Mutations in a nanobody against a cupredoxin domain-containing protein

The target was a cupredoxin domain-containing protein from Burkholderiales: MKSLQRRRFIQQGIACATGALFAAAGSTALAAESATYALTIHDDKFEPETLQVPAGKRVKIAITNARKSPSEFESAELSREKIVPAGLTLDLWIGPLKPGKYAFFDDFNPAVKGWIEVTAKGQ

The starting nanobody, numbered sequentially along its chain, was: QVKLQESGGGLVQPGGSLRLSCASSVPIFSKAPLGWYRQAPGKQRELVAGIYDGVVLIYADSVKGRFTISRDDAKNTVFLQMNSLTTEDTAVYYCNAVVDSDESNSLYWGQGTQVTVSS

All structures and effects described here came from computation, and none was measured in an experiment.

The first mutant combined Pro33 to Trp in CDR1 with Val99 to Leu and Asn105 to Ser in CDR3, and was expected to be a much weaker binder than the start. Pro33 had rested against target Leu88, Val99 had no lasting contact, and Asn105 had hydrogen bonded to the backbone of target Glu81 and Ile83. The mutant could not be placed reliably on the target, and no one mutation could be blamed.

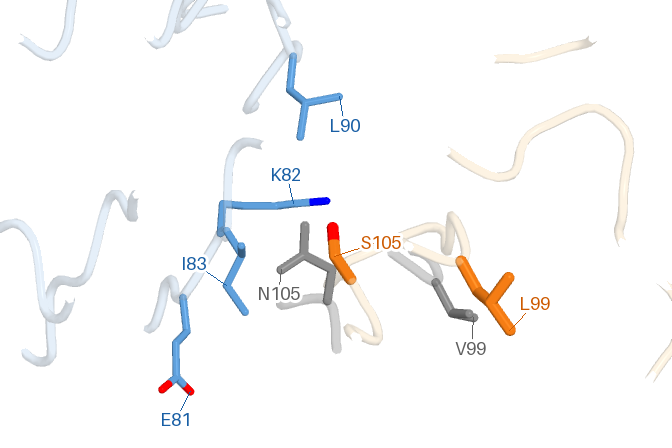
Asn105 to Ser and Val99 to Leu are overlaid on the earlier pose, with old side chains gray, new ones orange, and target Glu81, Lys82, Ile83 and Leu90 blue. In every panel, a dashed line is a polar contact in that particular model; only those that persist from model to model count as bonds in the text.

Ser101 to Thr, in CDR3, was expected to hurt badly. Ser101 had bonded to target Lys82 through its backbone, which threonine could in principle also do, yet no dependable complex emerged. The branched side chain may have disfavored the local loop conformation. The start remained the incumbent.

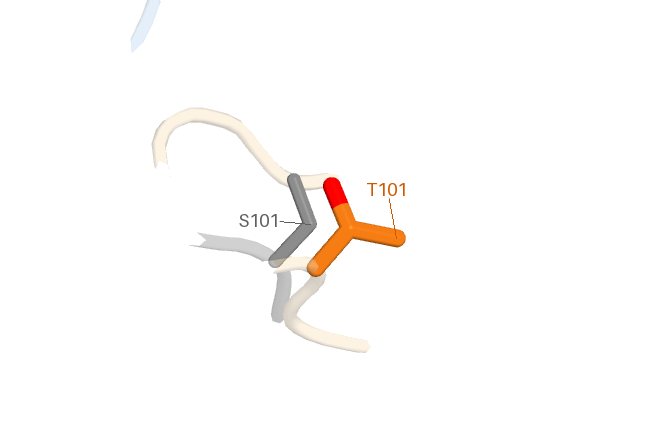
Ser101 to Thr is overlaid on the earlier pose, with no target residue near enough to draw.

Asn96 to Asp, Glu103 to Phe and Asn105 to Ser, all in CDR3, were together expected to help. Position 96 only grazed target Pro70 before and after. Phe103 gave up the glutamate's salt bridge to target Arg80 but still lay against that residue, as aromatic rings often do with arginine, and kept the backbone bond to target Glu81. Ser105 retained the hydrogen bond to target Ile83 while losing the one to Glu81. The credit could not be divided, but the salt bridge was evidently dispensable. This mutant became the incumbent.

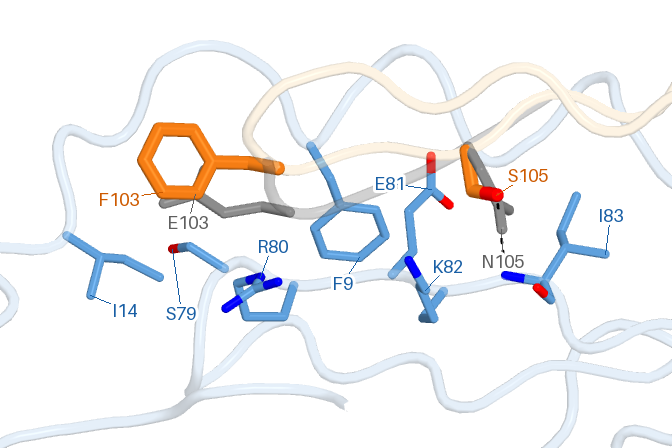
Asn105 to Ser and Glu103 to Phe are shown by target Arg80 through Ile83, with the old binder laid onto the new pose.

A far weaker binder was expected from Tyr52 to Arg in CDR2 with Ser104 to Asn and Ser105 to Asp in CDR3. Tyr52 had covered target Leu88 and Leu90, while the serines had lain along target Glu81 to Ile83. Arginine probably suited the leucines poorly, and aspartate may have been repelled by Glu81, but the complex was too uncertain to check either idea.

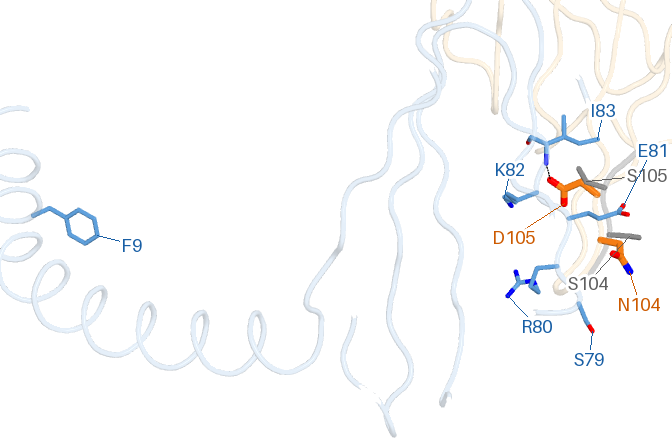
Ser105 to Asp and Ser104 to Asn appear beside target Ser79 through Ile83.

Val99 to Leu, now on its own, was expected to give a stronger binder and was carried forward. Neither side chain held a steady contact with the target, so the effect was presumably indirect, through the shape of CDR3. As the pose shifted, binder Asp102 formed a backbone hydrogen bond with target Trp93, binder Asp100 reached target Leu90, and binder Ser101 recovered a bond to target Lys82 that the incumbent had lost. These gains apparently outweighed the losses, which included the backbone bond from binder Phe103 to target Glu81.

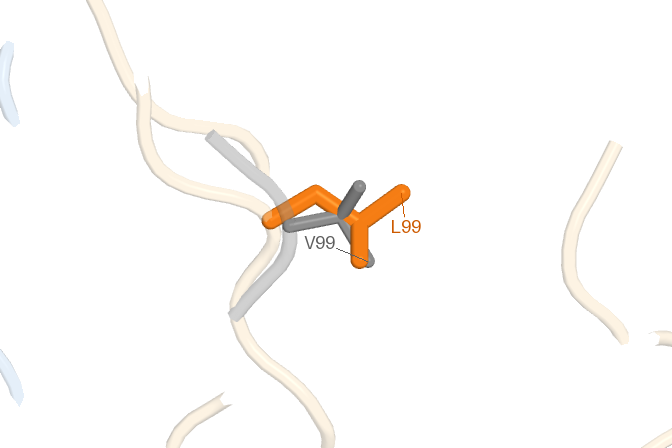
Val99 to Leu is shown with the old binder laid onto the new pose and no target residue within drawing range.

Ile58 to Lys, in CDR2, was expected to hurt. Either residue only brushed target Gly87, but the nanobody moved, separating its Tyr52 from target Leu88 and its Asp100 from target Leu90. New contacts elsewhere did not seem to compensate. A charge may have been unwelcome beside this nonpolar patch, and isoleucine stayed.

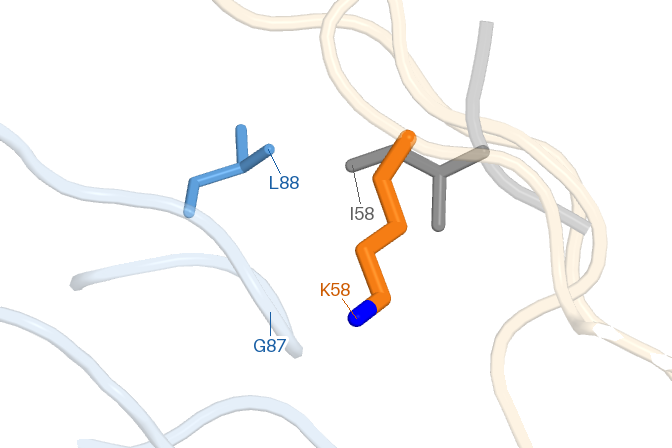
Ile58 to Lys is drawn with target Gly87 and Leu88.

Phe103 to Tyr was expected to make little difference. In the incumbent, the ring lay against target Arg80 and Trp93, and tyrosine kept both contacts despite a shift in pose. The ring therefore seemed to be the useful part, with the hydroxyl adding nothing evident, and phenylalanine was retained.

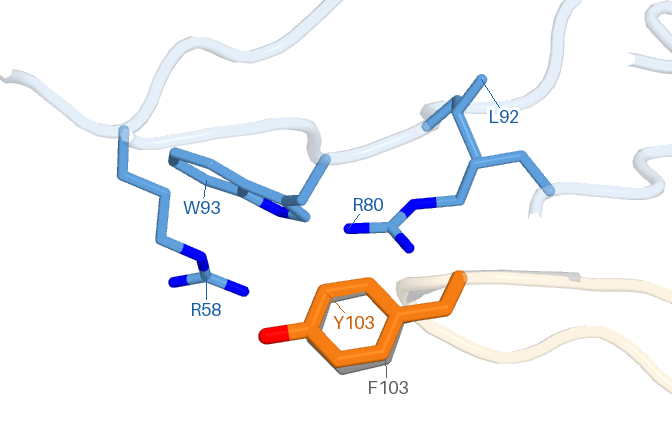
Phe103 to Tyr is shown among target Arg58, Arg80, Leu92 and Trp93, with the old binder laid onto the new pose.

With Pro33 to Trp alone, the nanobody was expected to be a stronger binder. Where proline had touched only target Leu88, the broad indole reached both Leu88 and Pro85, plausibly burying more nonpolar surface. The pose adjusted, and target Ser69 exchanged a hydrogen bond with binder Arg45 for contact with binder Tyr37. This new incumbent contained all three mutations of the first mutant, which had fared so poorly. The two differed only by Asp96 and Phe103, so the value of that trio appeared to depend on one or both of them.

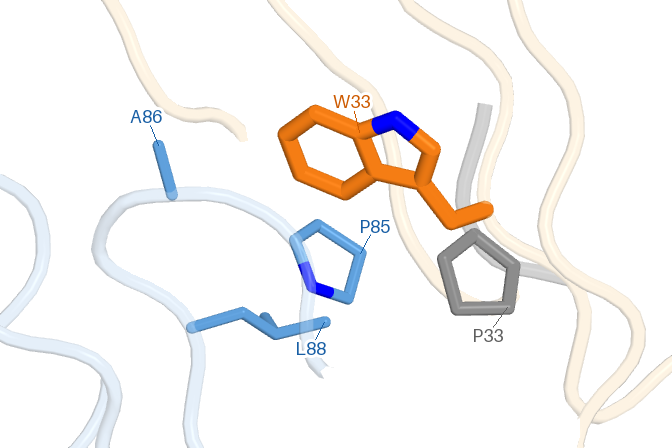
Pro33 to Trp is shown near target Pro85, Ala86 and Leu88, with the old binder laid onto the new pose.

Asp100 to Leu, in CDR3, was expected to hurt severely. Leucine preserved the contact with target Leu90 but could not replace the salt bridge to target Lys82. The pose changed, and binder Asp102 and Phe103 both lost hold of target Trp93, although new bonds formed to target Glu81. Unlike the earlier salt bridge to Arg80, this one seemed important, perhaps because it positioned the loop.

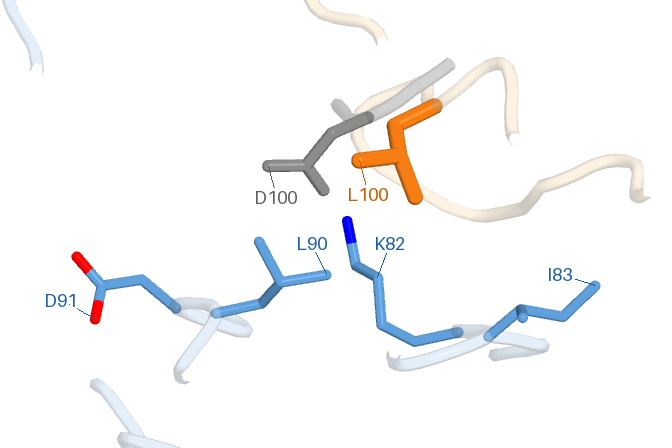
Asp100 to Leu appears with target Lys82, Ile83, Leu90 and Asp91.

The Ser105 to Phe mutant was expected to be a much weaker binder. Serine had sat close against a target strand, hydrogen bonding to the backbone of Glu81 and Ile83. No trustworthy placement was found with phenylalanine, most likely because the ring could not fit where the two chains ran so close.

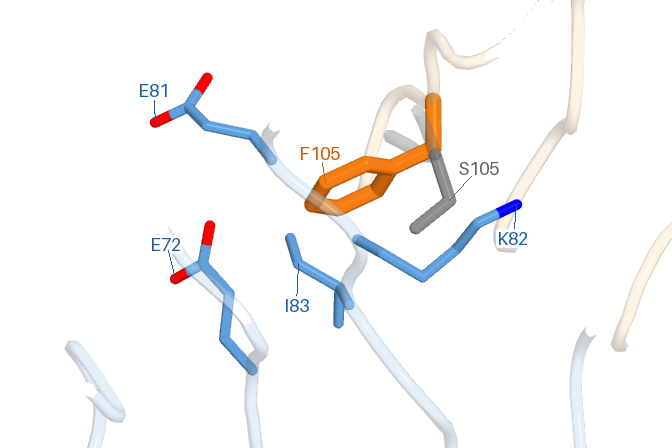
Ser105 to Phe is overlaid on the earlier pose beside target Glu72, Glu81, Lys82 and Ile83.

Val56 to Ile, in CDR2, left expected binding about where it was and was not kept. Valine had skimmed target Gln12 and Leu88, and isoleucine skimmed only Leu88. At this edge of the interface, an extra carbon apparently found little to bury.

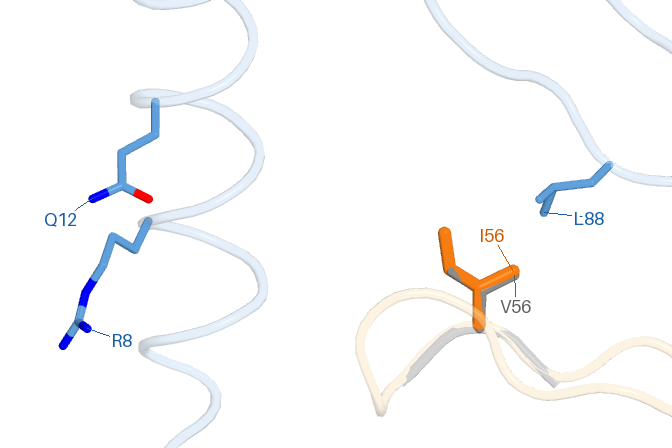
Val56 to Ile is drawn with target Arg8, Gln12 and Leu88.

Ser104 to Asp was expected neither to help nor to hurt, and serine stayed. Both residues bonded to target Lys82 through their backbone, which probably explained the tolerance. The added negative charge gained no salt bridge.

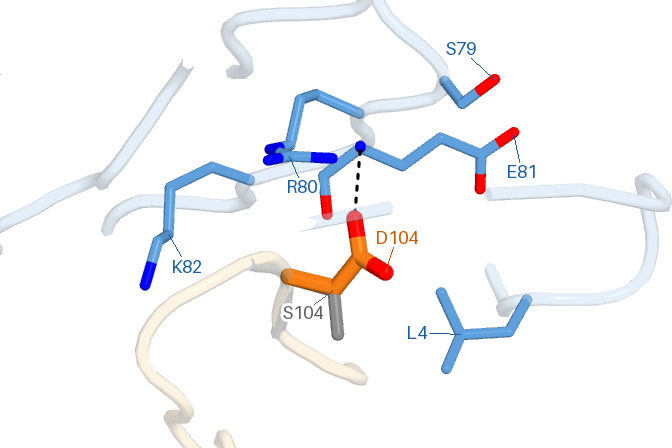
Ser104 to Asp is shown alongside target Ser79 through Lys82.

Tyr59 to Ala, in CDR2, was expected to give a weaker binder. Neither residue engaged the target steadily, but neighboring binder Ile58 lost its contact with target Leu88, while binder Leu107 regained target Pro70. Tyr59 may have helped support CDR2 from within the nanobody.

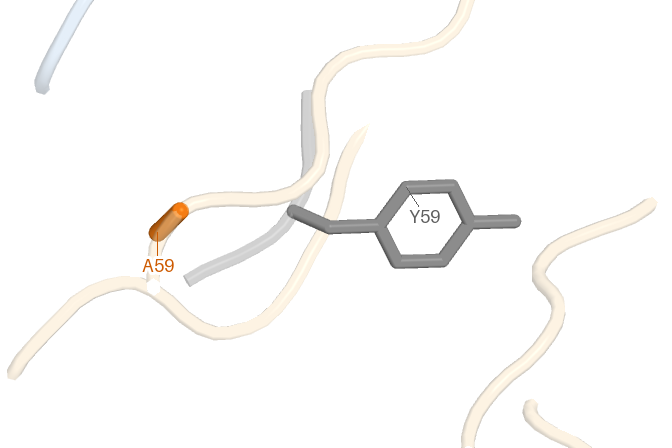
Tyr59 to Ala is shown with no target residue close enough to draw.

Together, Ile58 to Tyr, Asp102 to Asn and Ser105 to Trp were expected to hurt greatly. Ile58 had rested on target Gly87 and Leu88, and Asp102 had paired its backbone with target Trp93. The mutant's binding geometry was unresolved. After the phenylalanine result, tryptophan crowding the target strand at Glu81 and Ile83 was the natural suspect, though the other mutations could have contributed.

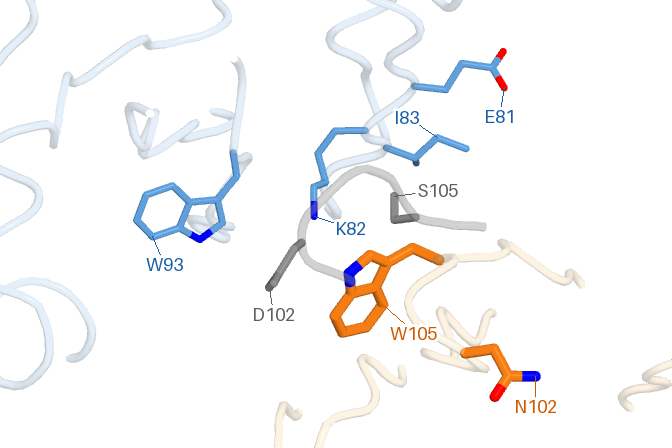
Ser105 to Trp and Asp102 to Asn are overlaid on the earlier pose with target Glu81, Lys82, Ile83 and Trp93.

The next mutant carried Tyr59 to Trp, Val98 to Tyr and Phe103 to Tyr, and was expected to be a far weaker binder. It yielded no convincing complex. Tyrosine at 103 had been tolerated earlier, which pointed toward the other two mutations. Val98, in CDR3, had sat against target Pro85, where a large ring might not fit, but an indirect effect of Trp59 remained possible.

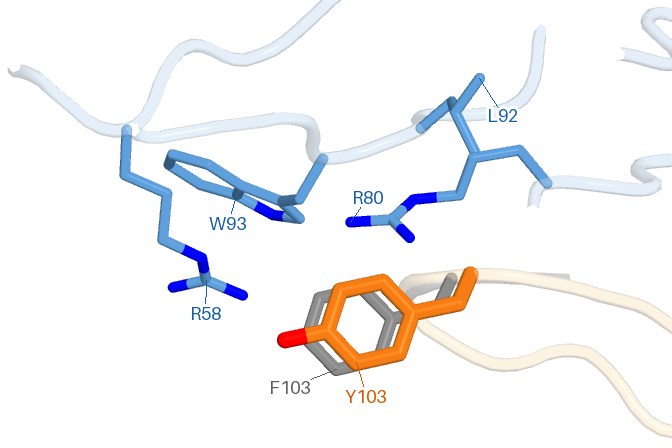
Phe103 to Tyr is drawn with target Arg58, Arg80, Leu92 and Trp93.

Combining Tyr59 to Trp with Ser105 to Ala and Leu107 to Ile was expected to hurt a great deal. Trp59 made no steady target contact, Ala105 formed backbone bonds with target Glu81 and Ile83, and CDR3 residue 107 kept target Ile83 while trading Phe108 for Pro70. These local changes hardly explained so large a drop. In the shifted pose, however, framework Tyr37 no longer rested on target Ser69 and Ala86, and framework Glu46 left target Lys68. That loosening may have mattered, but it could not be traced to one mutation.

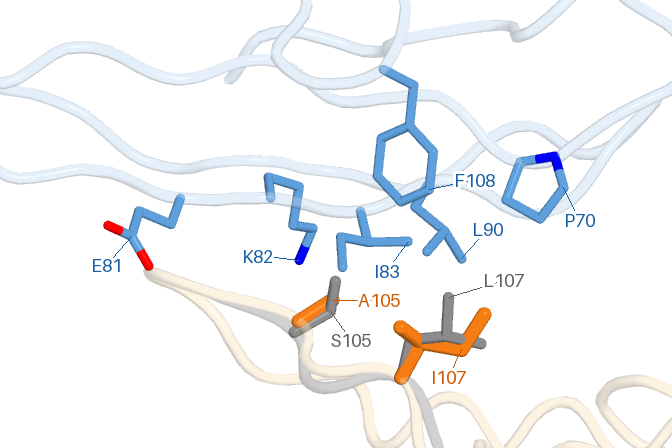
Ser105 to Ala and Leu107 to Ile appear with target Pro70, Glu81 through Ile83, and Phe108.

Tyr59 to Val was expected to leave binding essentially unchanged, and the incumbent stood. Like tyrosine, valine had no persistent contact with the target. Since alanine had been unfavorable, some bulk here seemed useful to the nanobody itself, though it need not be aromatic. Tryptophan, seen only in unfavorable combinations, might have been too much.

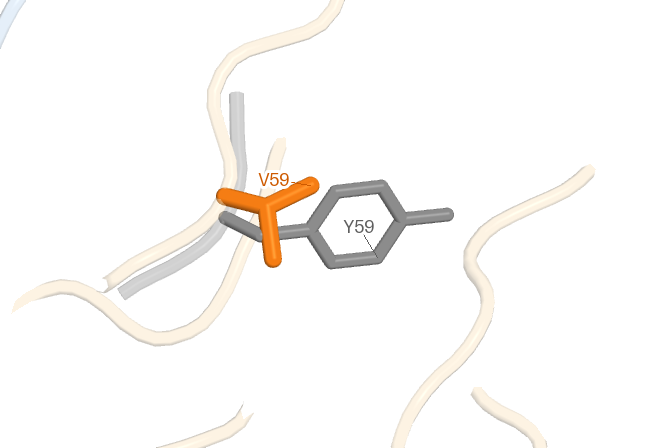
Tyr59 to Val is shown with no target residue near enough to include.

The best design overall carried Pro33 to Trp, Asn96 to Asp, Val99 to Leu, Glu103 to Phe and Asn105 to Ser. Its interface was modelled with confidence, and it was expected to be a much stronger binder than the start. Its sequence was: QVKLQESGGGLVQPGGSLRLSCASSVPIFSKAWLGWYRQAPGKQRELVAGIYDGVVLIYADSVKGRFTISRDDAKNTVFLQMNSLTTEDTAVYYCDAVLDSDFSSSLYWGQGTQVTVSS

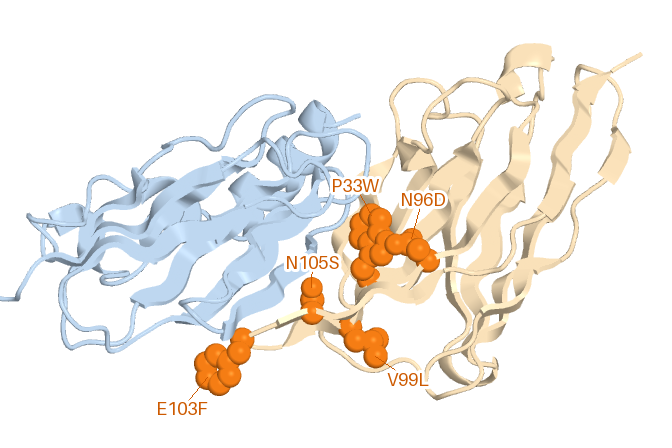
The whole final complex is shown with the target pale blue, the binder pale orange, and side chains that differ from the start as orange spheres.

Taken together, the predictions favored a CDR3 that hydrogen bonded, largely through its backbone, to target Glu81, Lys82, Ile83 and Trp93. In that loop they favored aspartate at 100 for target Lys82, an aromatic ring at 103 against target Arg80 and Trp93, serines at 101 and 105, and leucine at 99, apparently for loop shape. The target's nonpolar patch of Pro85, Leu88 and Leu90 was best covered by binder Trp33, Tyr52, Ile58 and Val98. Framework Tyr37, Glu46, Leu47 and Trp109 met the target loops at Lys68 to Pro70 and Ala86, though their preferences were never tested.

The predictions argued against a bulky side chain at binder position 105, threonine at 101, replacing the acid at 100 with leucine, lysine at 58, and trimming 59 to alanine. They tolerated the changes made singly at 56 and 104 without rewarding them. They also favored judging each mutation in its current background, since a trio expected to hurt the starting nanobody ended up in the best one.